User: What surface of the Death on curing protein from Eubacteriales does this 87-residue minibinder cover?

Target: MIILTVDEVIKIHGRLIEKTGGLDGLRDRGLLESAIFSISSGFGEIEVYPTVEEKAARIAFGIVNNHAFLDGNKRIGMLSMLMILRLNQVNIKYTQRELIALGLGVADGSIGYDEILDWIISHKIME

Starting binder: MEERLKKYKDEFVKAAKEGDEEKAGELLEEVTENLSAEELSQFLDILKELELSEEEKKYGNMFLENGSMMVVLNSPEFKERVKRERQ

Here is the predicted structure of the unmutated complex.
Amino acid sequence: MIILTVDEVIKIHGRLIEKTGGLDGLRDRGLLESAIFSISSGFGEIEVYPTVEEKAARIAFGIVNNHAFLDGNKRIGMLSMLMILRLNQVNIKYTQRELIALGLGVADGSIGYDEILDWIISHKIME
Amino acid sequence: MEERLKKYKDEFVKAAKEGDEEKAGELLEEVTENLSAEELSQFLDILKELELSEEEKKYGNMFLENGSMMVVLNSPEFKERVKRERQ
Repeated sequence: MIILTVDEVIKIHGRLIEKTGGLDGLRDRGLLESAIFSISSGFGEIEVYPTVEEKAARIAFGIVNNHAFLDGNKRIGMLSMLMILRLNQVNIKYTQRELIALGLGVADGSIGYDEILDWIISHKIME
Repeated sequence: MEERLKKYKDEFVKAAKEGDEEKAGELLEEVTENLSAEELSQFLDILKELELSEEEKKYGNMFLENGSMMVVLNSPEFKERVKRERQ
């Protein structure tokens, strides 16, 4: 299973701000590390988030809510979710309207981890 | 290369003006598959300079966000890390 490193997420965020606007910068590296490392949480041999879908949902939730960057936390959280899915051959189909709504709900607290996971599963396609 | 990027830009403008999200999505897949990381970054800079209406900005943001991700995923260093980890 391929996951994103902290430095990779920082690089993607920098590119995202460069292309889409906003304030570039990492406010708290420890908060970003916490969000990323949480996807590998476990008890001995047991992972809390064992599947690709669960890890993608967890990273979206953690990045958006930990607010490690000065700007673009919602955007980088949603992109990090999509990257993990793509890198591990989980194919989803969705409209931009659906993705925007998901991101807004995660950012305003109306959508939590379980709802993100359900959203991913319901948008999966077989390939 | 410059002619290929201009063609993609013209296709983007057409899809955005028509509000054709399906066509825009197909174009995004084609661009991210066929352009190198450097070429994709150049294409995104071209799109960033376009004067888009508020309605068209939705498609611009779609490309800029997804393209920024793909610039990193298509980079040689990222591909080498993924190749090493899959061994």

Expert: It covers a mostly helical face, with the target's hydrophobic Leu79, Met83 and Leu87 bordered by Glu8, Arg15, Lys19, Arg86 and Gln96. All structures and outcomes here are computed, not measured. Each candidate changes the binder and is compared with the reference, the best design so far.

User: What does arginine in place of Phe78 do? That helix 5 ring rests against the target's Glu8 and Leu87.

Expert: The candidate ranks higher and becomes the reference. Arg78 lies against the target's Met83 and Arg86, despite the like charge. The binder shifts, loosening around the target's Lys19 while helix 2 gains contacts with Thr95 and Gln96, which may explain the benefit.

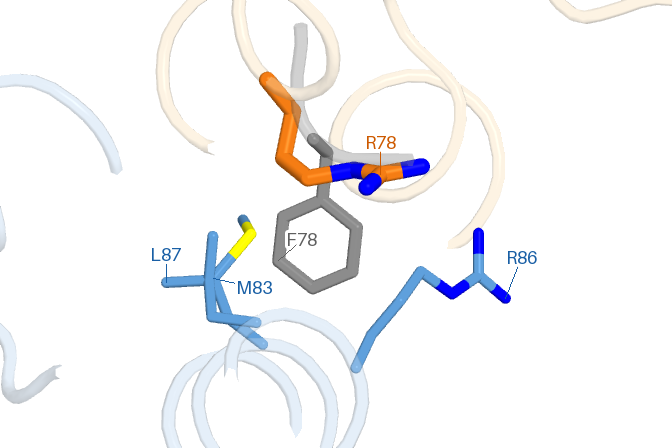
Arginine (orange) in place of Phe78 (gray, overlaid on the new pose), with the target's Met83, Arg86 and Leu87 (blue). These views use one predicted model apiece and draw its polar contacts as dashes; the text counts only contacts that most of the models share.

User: And tyrosine in place of Gly25, which only grazes the target's Arg97 from helix 2?

Expert: It comes out ahead in the prediction and is kept. Tyr25 packs against that arginine, probably supplying surface that glycine lacks, although the binder's Met62 loses the target's Ile100.

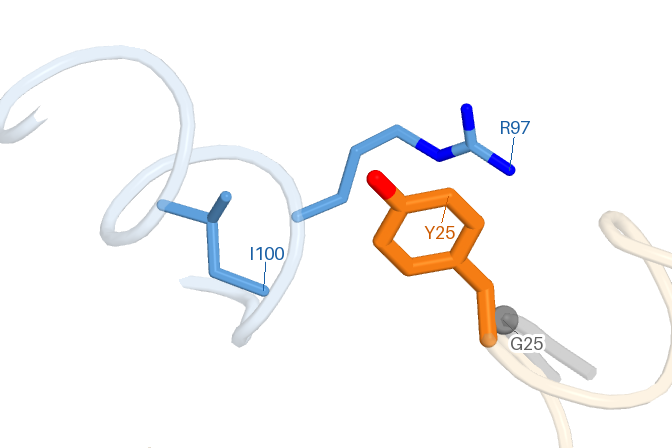
Tyrosine in place of Gly25, with the target's Arg97 and Ile100.

User: Consider proline in place of Glu29, serine in place of Leu44 and arginine in place of Lys48. Glu29 touches the target's Thr95 and hydrogen-bonds to the backbone of Gln96 and Arg97. In helix 3, Leu44 has no lasting contact, and Lys48 bonds to the target's Lys19 backbone.

Expert: This candidate ranks far lower, with no reliable placement. Proline could disrupt helix 2 and cannot make those side-chain bonds, but the three changes cannot be separated.

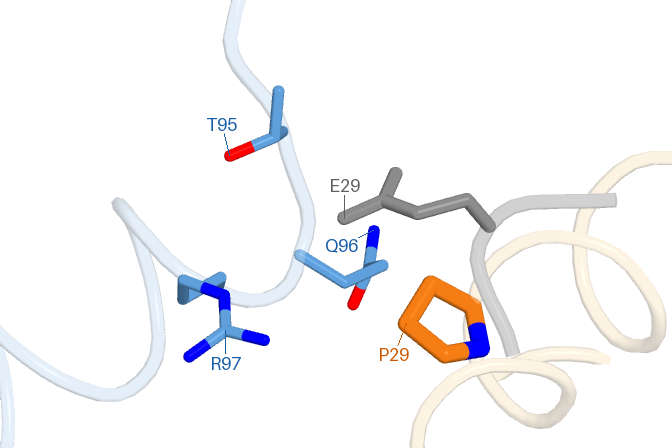
Proline in place of Glu29, overlaid on the reference pose, with the target's Thr95, Gln96 and Arg97.

User: What about leucine in place of Tyr25, lysine in place of Met69 and isoleucine in place of Val72? Tyr25 meets the target's Arg97. From helix 4, Met69 meets its Leu16 and Arg75, and Val72 its Arg15, Leu16 and Leu79.

Expert: They underperform badly in silico, leaving the binding mode uncertain. A lysine charge between the target's leucine and arginine is one plausible cause.

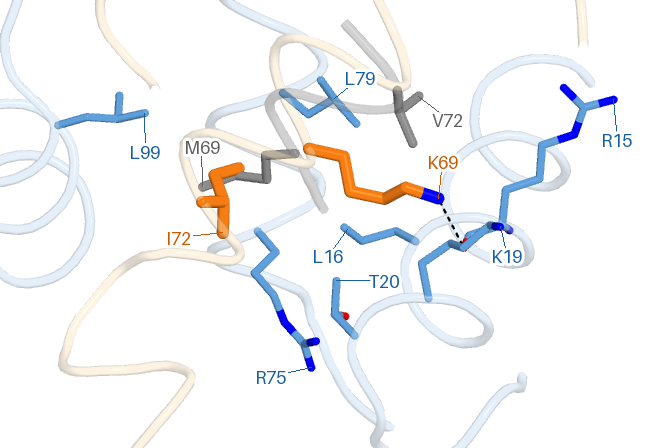
Lysine in place of Met69 and isoleucine in place of Val72, with the target's Arg15, Leu16, Arg75 and Leu79.

User: How does tyrosine in place of Asn74 fare? That helix 4 asparagine hydrogen-bonds to the target's Arg86.

Expert: It ranks about level, so the reference stays. The ring packs against that arginine, while the binder's Leu73 loses its backbone bond to it. Packing may offset the lost hydrogen bonds.

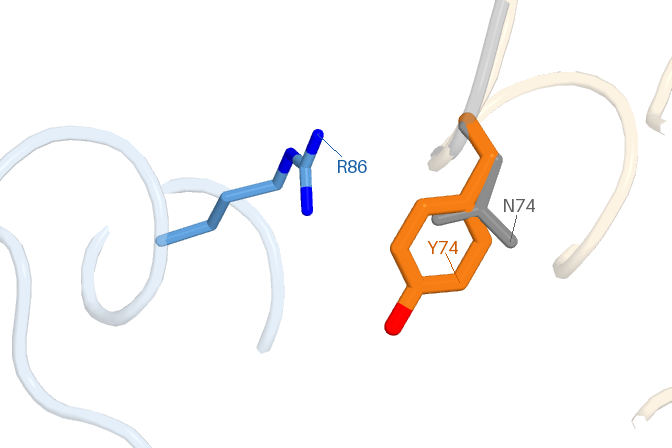
Tyrosine in place of Asn74, with the target's Arg86.

User: Take isoleucine in place of Glu29, phenylalanine in place of Ser68 and arginine in place of Glu85. Glu29 holds the target's Thr95 to Arg97, Ser68 in helix 4 touches its Lys19, and Glu85 in helix 5 has no regular partner.

Expert: The trio comes out far behind in the prediction, without a dependable pose. Lost hydrogen bonds at position 29 or crowding at 68 could be responsible.

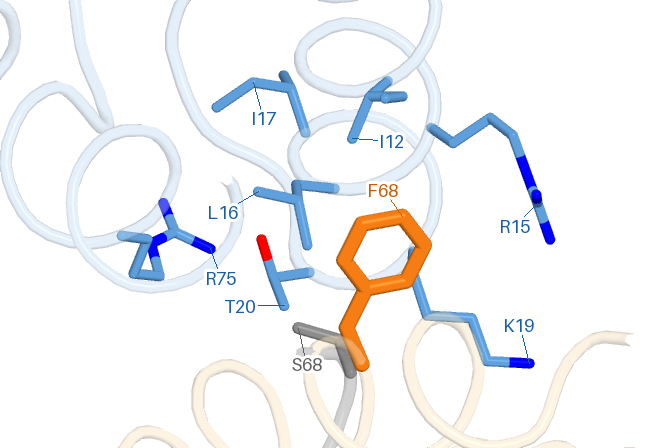
Phenylalanine in place of Ser68, overlaid on the reference pose, with the target's Arg15, Leu16 and Lys19.

User: What happens with phenylalanine in place of Arg78, which now rests on the target's Met83?

Expert: The reversal ranks much lower. The ring returns to the target's Glu8 and Leu87, and the binder shifts, costing Glu22 and Tyr25 their contacts with the target's Arg97. In this sequence, phenylalanine seems to favor a pose that serves helix 2 poorly.

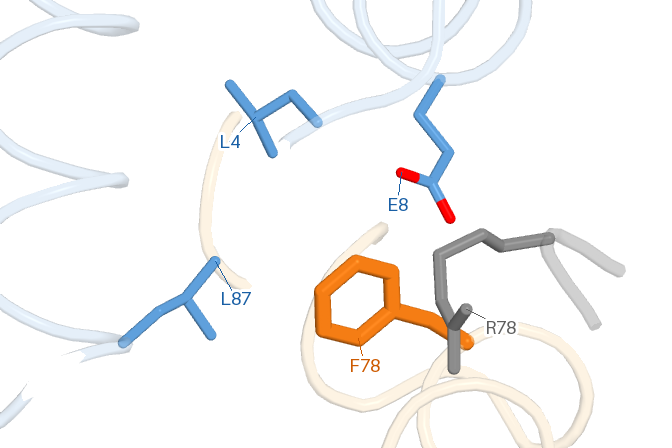
Phenylalanine in place of Arg78, the old binder overlaid on the new pose, with the target's Leu4, Glu8 and Leu87.

User: And glutamate in place of Gln42, a helix 3 residue with no consistent target contact?

Expert: The ranking holds steady, and the change is not kept. Glutamate finds no partner either, which probably explains it.

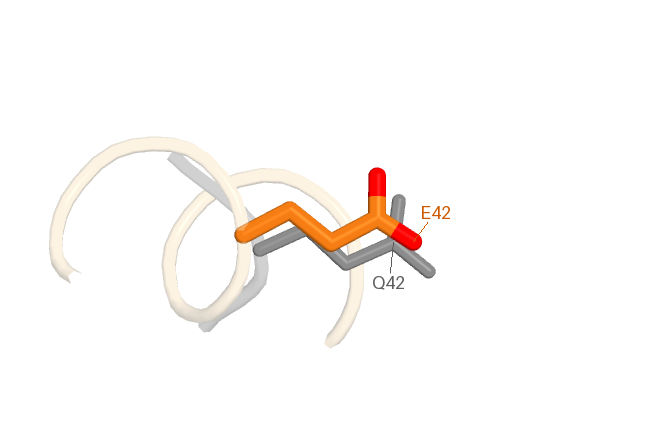
Glutamate in place of Gln42, with no target residue close enough to draw.

User: Suppose we have serine in place of Glu2, aspartate in place of Glu29 and asparagine in place of Arg86. Of these binder residues, only Glu29 has stable contacts, with the target's Thr95 to Arg97.

Expert: That outperforms the reference in silico, and all three carry forward. Asp29 keeps the packing and the bond to the target's Gln96 backbone, Asn86 brushes its Gln89, and Ser2 stays free. The binder's Met62 regains the target's Ile100. Removing a positive charge near a basic surface may help, but no change earns individual credit.

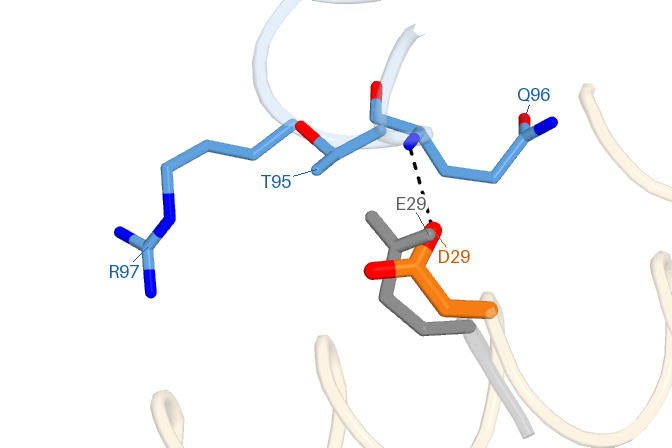
Aspartate in place of Glu29, with the target's Thr95, Gln96 and Arg97.

User: What about valine in place of Glu85, which now touches the target's Ile2?

Expert: The prediction is about even, so Glu85 stays. Valine loses that contact, suggesting it contributes little.

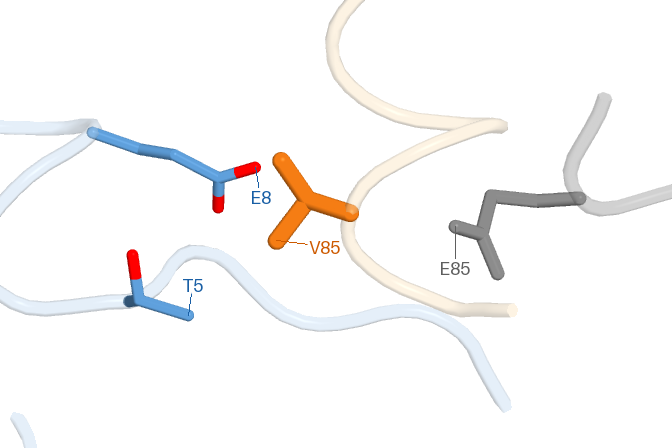
Valine in place of Glu85, the old binder overlaid on the new pose, with the target's Thr5 and Glu8.

User: And isoleucine in place of Asp29, which touches the target's Thr95 and bonds to its Gln96 backbone?

Expert: This single change ranks far lower, and no convincing pose emerges. Isoleucine cannot accept a side-chain hydrogen bond as aspartate and glutamate do, so that bond is probably an anchor. Isoleucine alone could also account for its earlier trio's result.

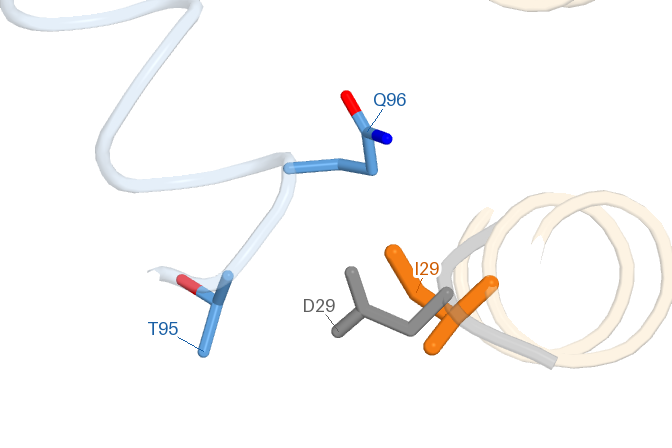
Isoleucine in place of Asp29, with the target's Thr95 and Gln96.

User: Along helix 2, consider glutamate in place of Tyr25, glutamate in place of Asp29 and valine in place of Thr32. The old residues touch the target's Arg97, Thr95 and Gln96, and Gln96, respectively.

Expert: The candidate falls far behind in the prediction and has no trustworthy placement. Earlier references carry Glu29, so losing the ring or the threonine is the likelier cause.

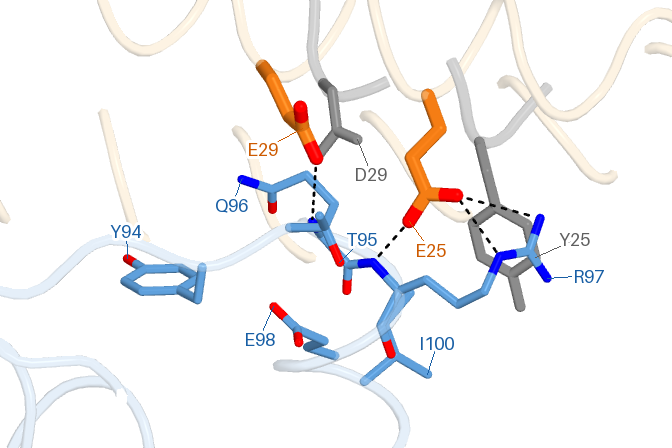
Glutamate in place of both Asp29 and Tyr25, with the target's Thr95, Gln96, Arg97 and Ile100.

User: How about valine in place of Glu33, which skims the target's Tyr94 from helix 2?

Expert: It ranks much the same and is not adopted. Valine makes no lasting contact, so the position looks peripheral. Elsewhere, the binder's Glu77 gains a salt bridge to the target's Lys11 without evident benefit.

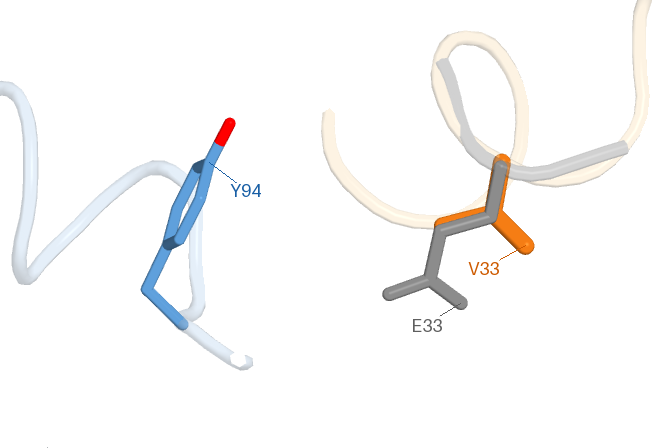
Valine in place of Glu33, with the target's Tyr94.

User: And glutamine in place of Lys48, which bonds to the target's Lys19 backbone?

Expert: It comes out level, leaving Lys48 in the reference. Glutamine only just reaches the target's Lys19, so that hydrogen bond appears dispensable.

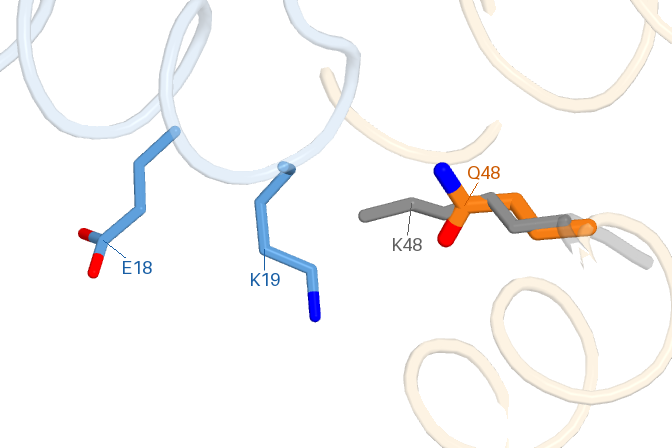
Glutamine in place of Lys48, with the target's Glu18 and Lys19.

User: What does phenylalanine in place of Tyr25 do to the contact with the target's Arg97?

Expert: The two rank about equally, and tyrosine stays. Phenylalanine packs against the same arginine, implying that the ring matters more than the hydroxyl.

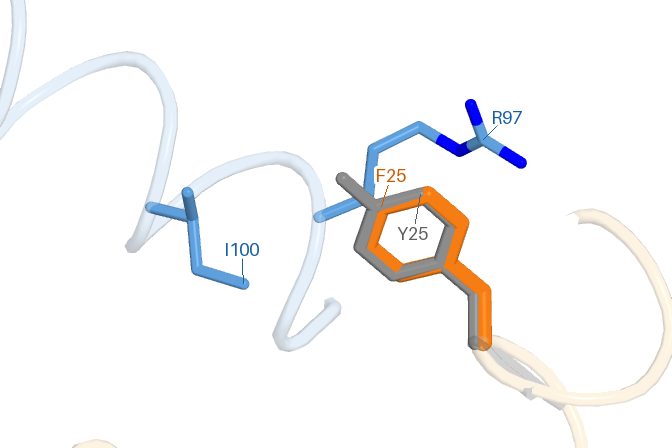
Phenylalanine in place of Tyr25, with the target's Arg97 and Ile100.

User: Take glutamate in place of Gln42, phenylalanine in place of Arg78 and glutamine in place of Lys79. Arg78 lies on the target's Met83, near its positive Arg15, while the other two have no steady partners.

Expert: Together they rank higher and form the new reference. Phe78 now packs against the target's Met83, Arg86 and Leu87, Gln79 grazes that arginine, and Glu42 remains free. The binder's Tyr25 also reaches the target's Ile100. Shedding two positive charges may suit this arginine-rich patch. Since phenylalanine alone ranks much lower in an earlier background, its value seems to depend on the surrounding sequence and pose.

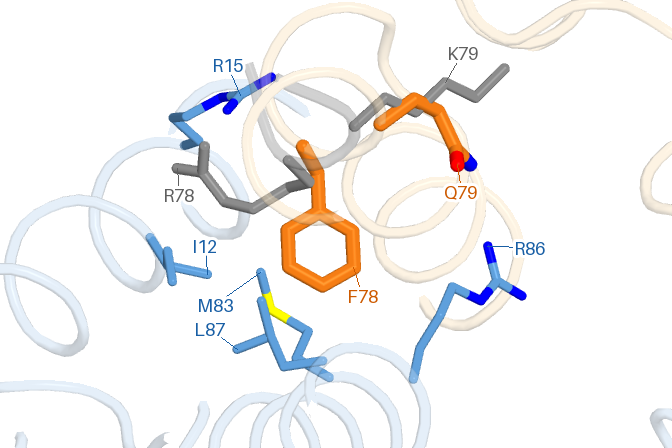
Phenylalanine in place of Arg78 and glutamine in place of Lys79, with the target's Arg15, Met83, Arg86 and Leu87.

User: What about glutamate in place of Asp45, glutamate in place of Leu64 and phenylalanine in place of Leu73? Asp45 in helix 3 forms a salt bridge with the target's Lys19. In helix 4, Leu64 brushes its Thr20, and Leu73 nestles among its Leu79, Leu82, Met83 and Arg86.

Expert: These underperform by a wide margin in silico, with no well-defined pose. A rigid ring may overfill the leucine's site, though either glutamate could contribute.

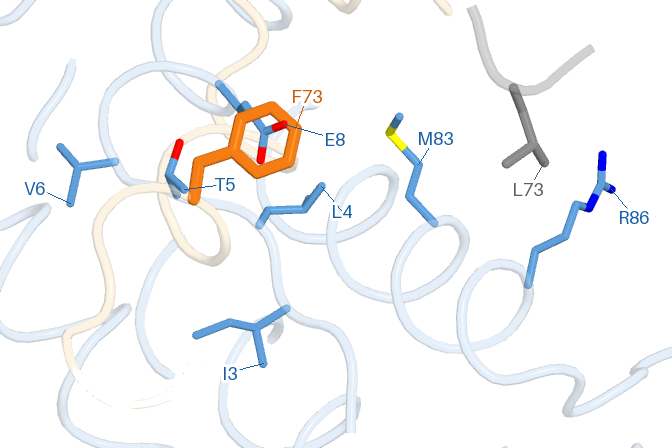
Phenylalanine in place of Leu73, overlaid on the reference pose, with the target's Met83 and Arg86.

User: And phenylalanine in place of Leu28, phenylalanine in place of Met69 and proline in place of Phe78? Leu28 in helix 2 touches the target's Gln96, Met69 its Arg75, Met78 and Leu79, and Phe78 its Met83, Arg86 and Leu87.

Expert: The candidate ranks far lower. Phe28 keeps its contact and Phe69 additionally reaches the target's Leu82 and Leu99, but Pro78 touches nothing consistently, and the binder's Asp45 loses its salt bridge. Proline may both vacate the patch and distort helix 5, although its effect is not isolated.

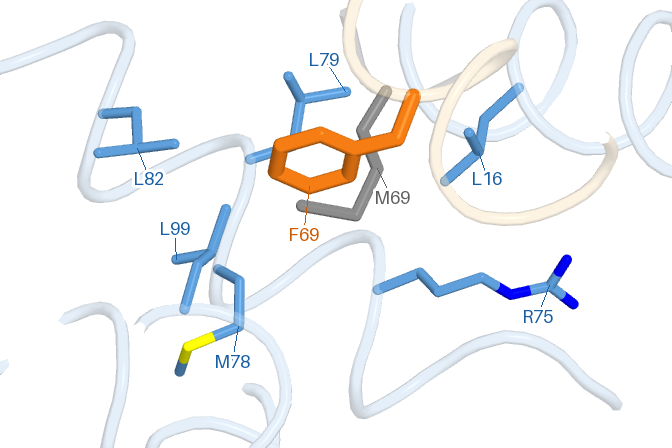
Phenylalanine in place of Met69, with the target's Arg75, Met78, Leu79, Leu82 and Leu99.

User: Which design is best overall?

Expert: The current reference ranks far higher than the start, with a confident predicted interface. It carries Ser2, Tyr25, Asp29, Glu42, Gln79 and Asn86, with Phe78 restored.

Final binder: MSERLKKYKDEFVKAAKEGDEEKAYELLDEVTENLSAEELSEFLDILKELELSEEEKKYGNMFLENGSMMVVLNSPEFQERVKRENQ

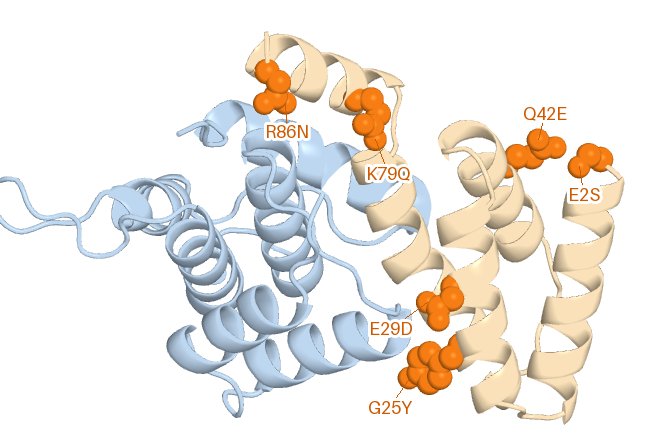
The final complex, target pale blue and binder pale orange, with side chains that differ from the start as orange spheres.

User: What does this target want from a binder?

Expert: The predictions favor an aromatic ring at binder position 25 against the target's Arg97, and aspartate or glutamate at 29 to bond with the target's Gln96 backbone. The binder's hydrophobic Met69, Val72 and Leu73 cover the patch around the target's Leu79 and Met83, though their replacements appear only in combinations. Position 78 favors a large side chain against the target's Met83, either arginine or, in a suitable background, phenylalanine. Around the rim, the binder's Glu22, Asp45 and Glu77 pair with the target's Arg97, Lys19 and Arg15.

The predictions most clearly disfavor isoleucine at binder position 29. More tentatively, they argue against proline in the contacting helices, lysine at 69, and bulky rings at 68 or 73. The single changes at 33, 42, 48, 74 and 85 make little predicted difference.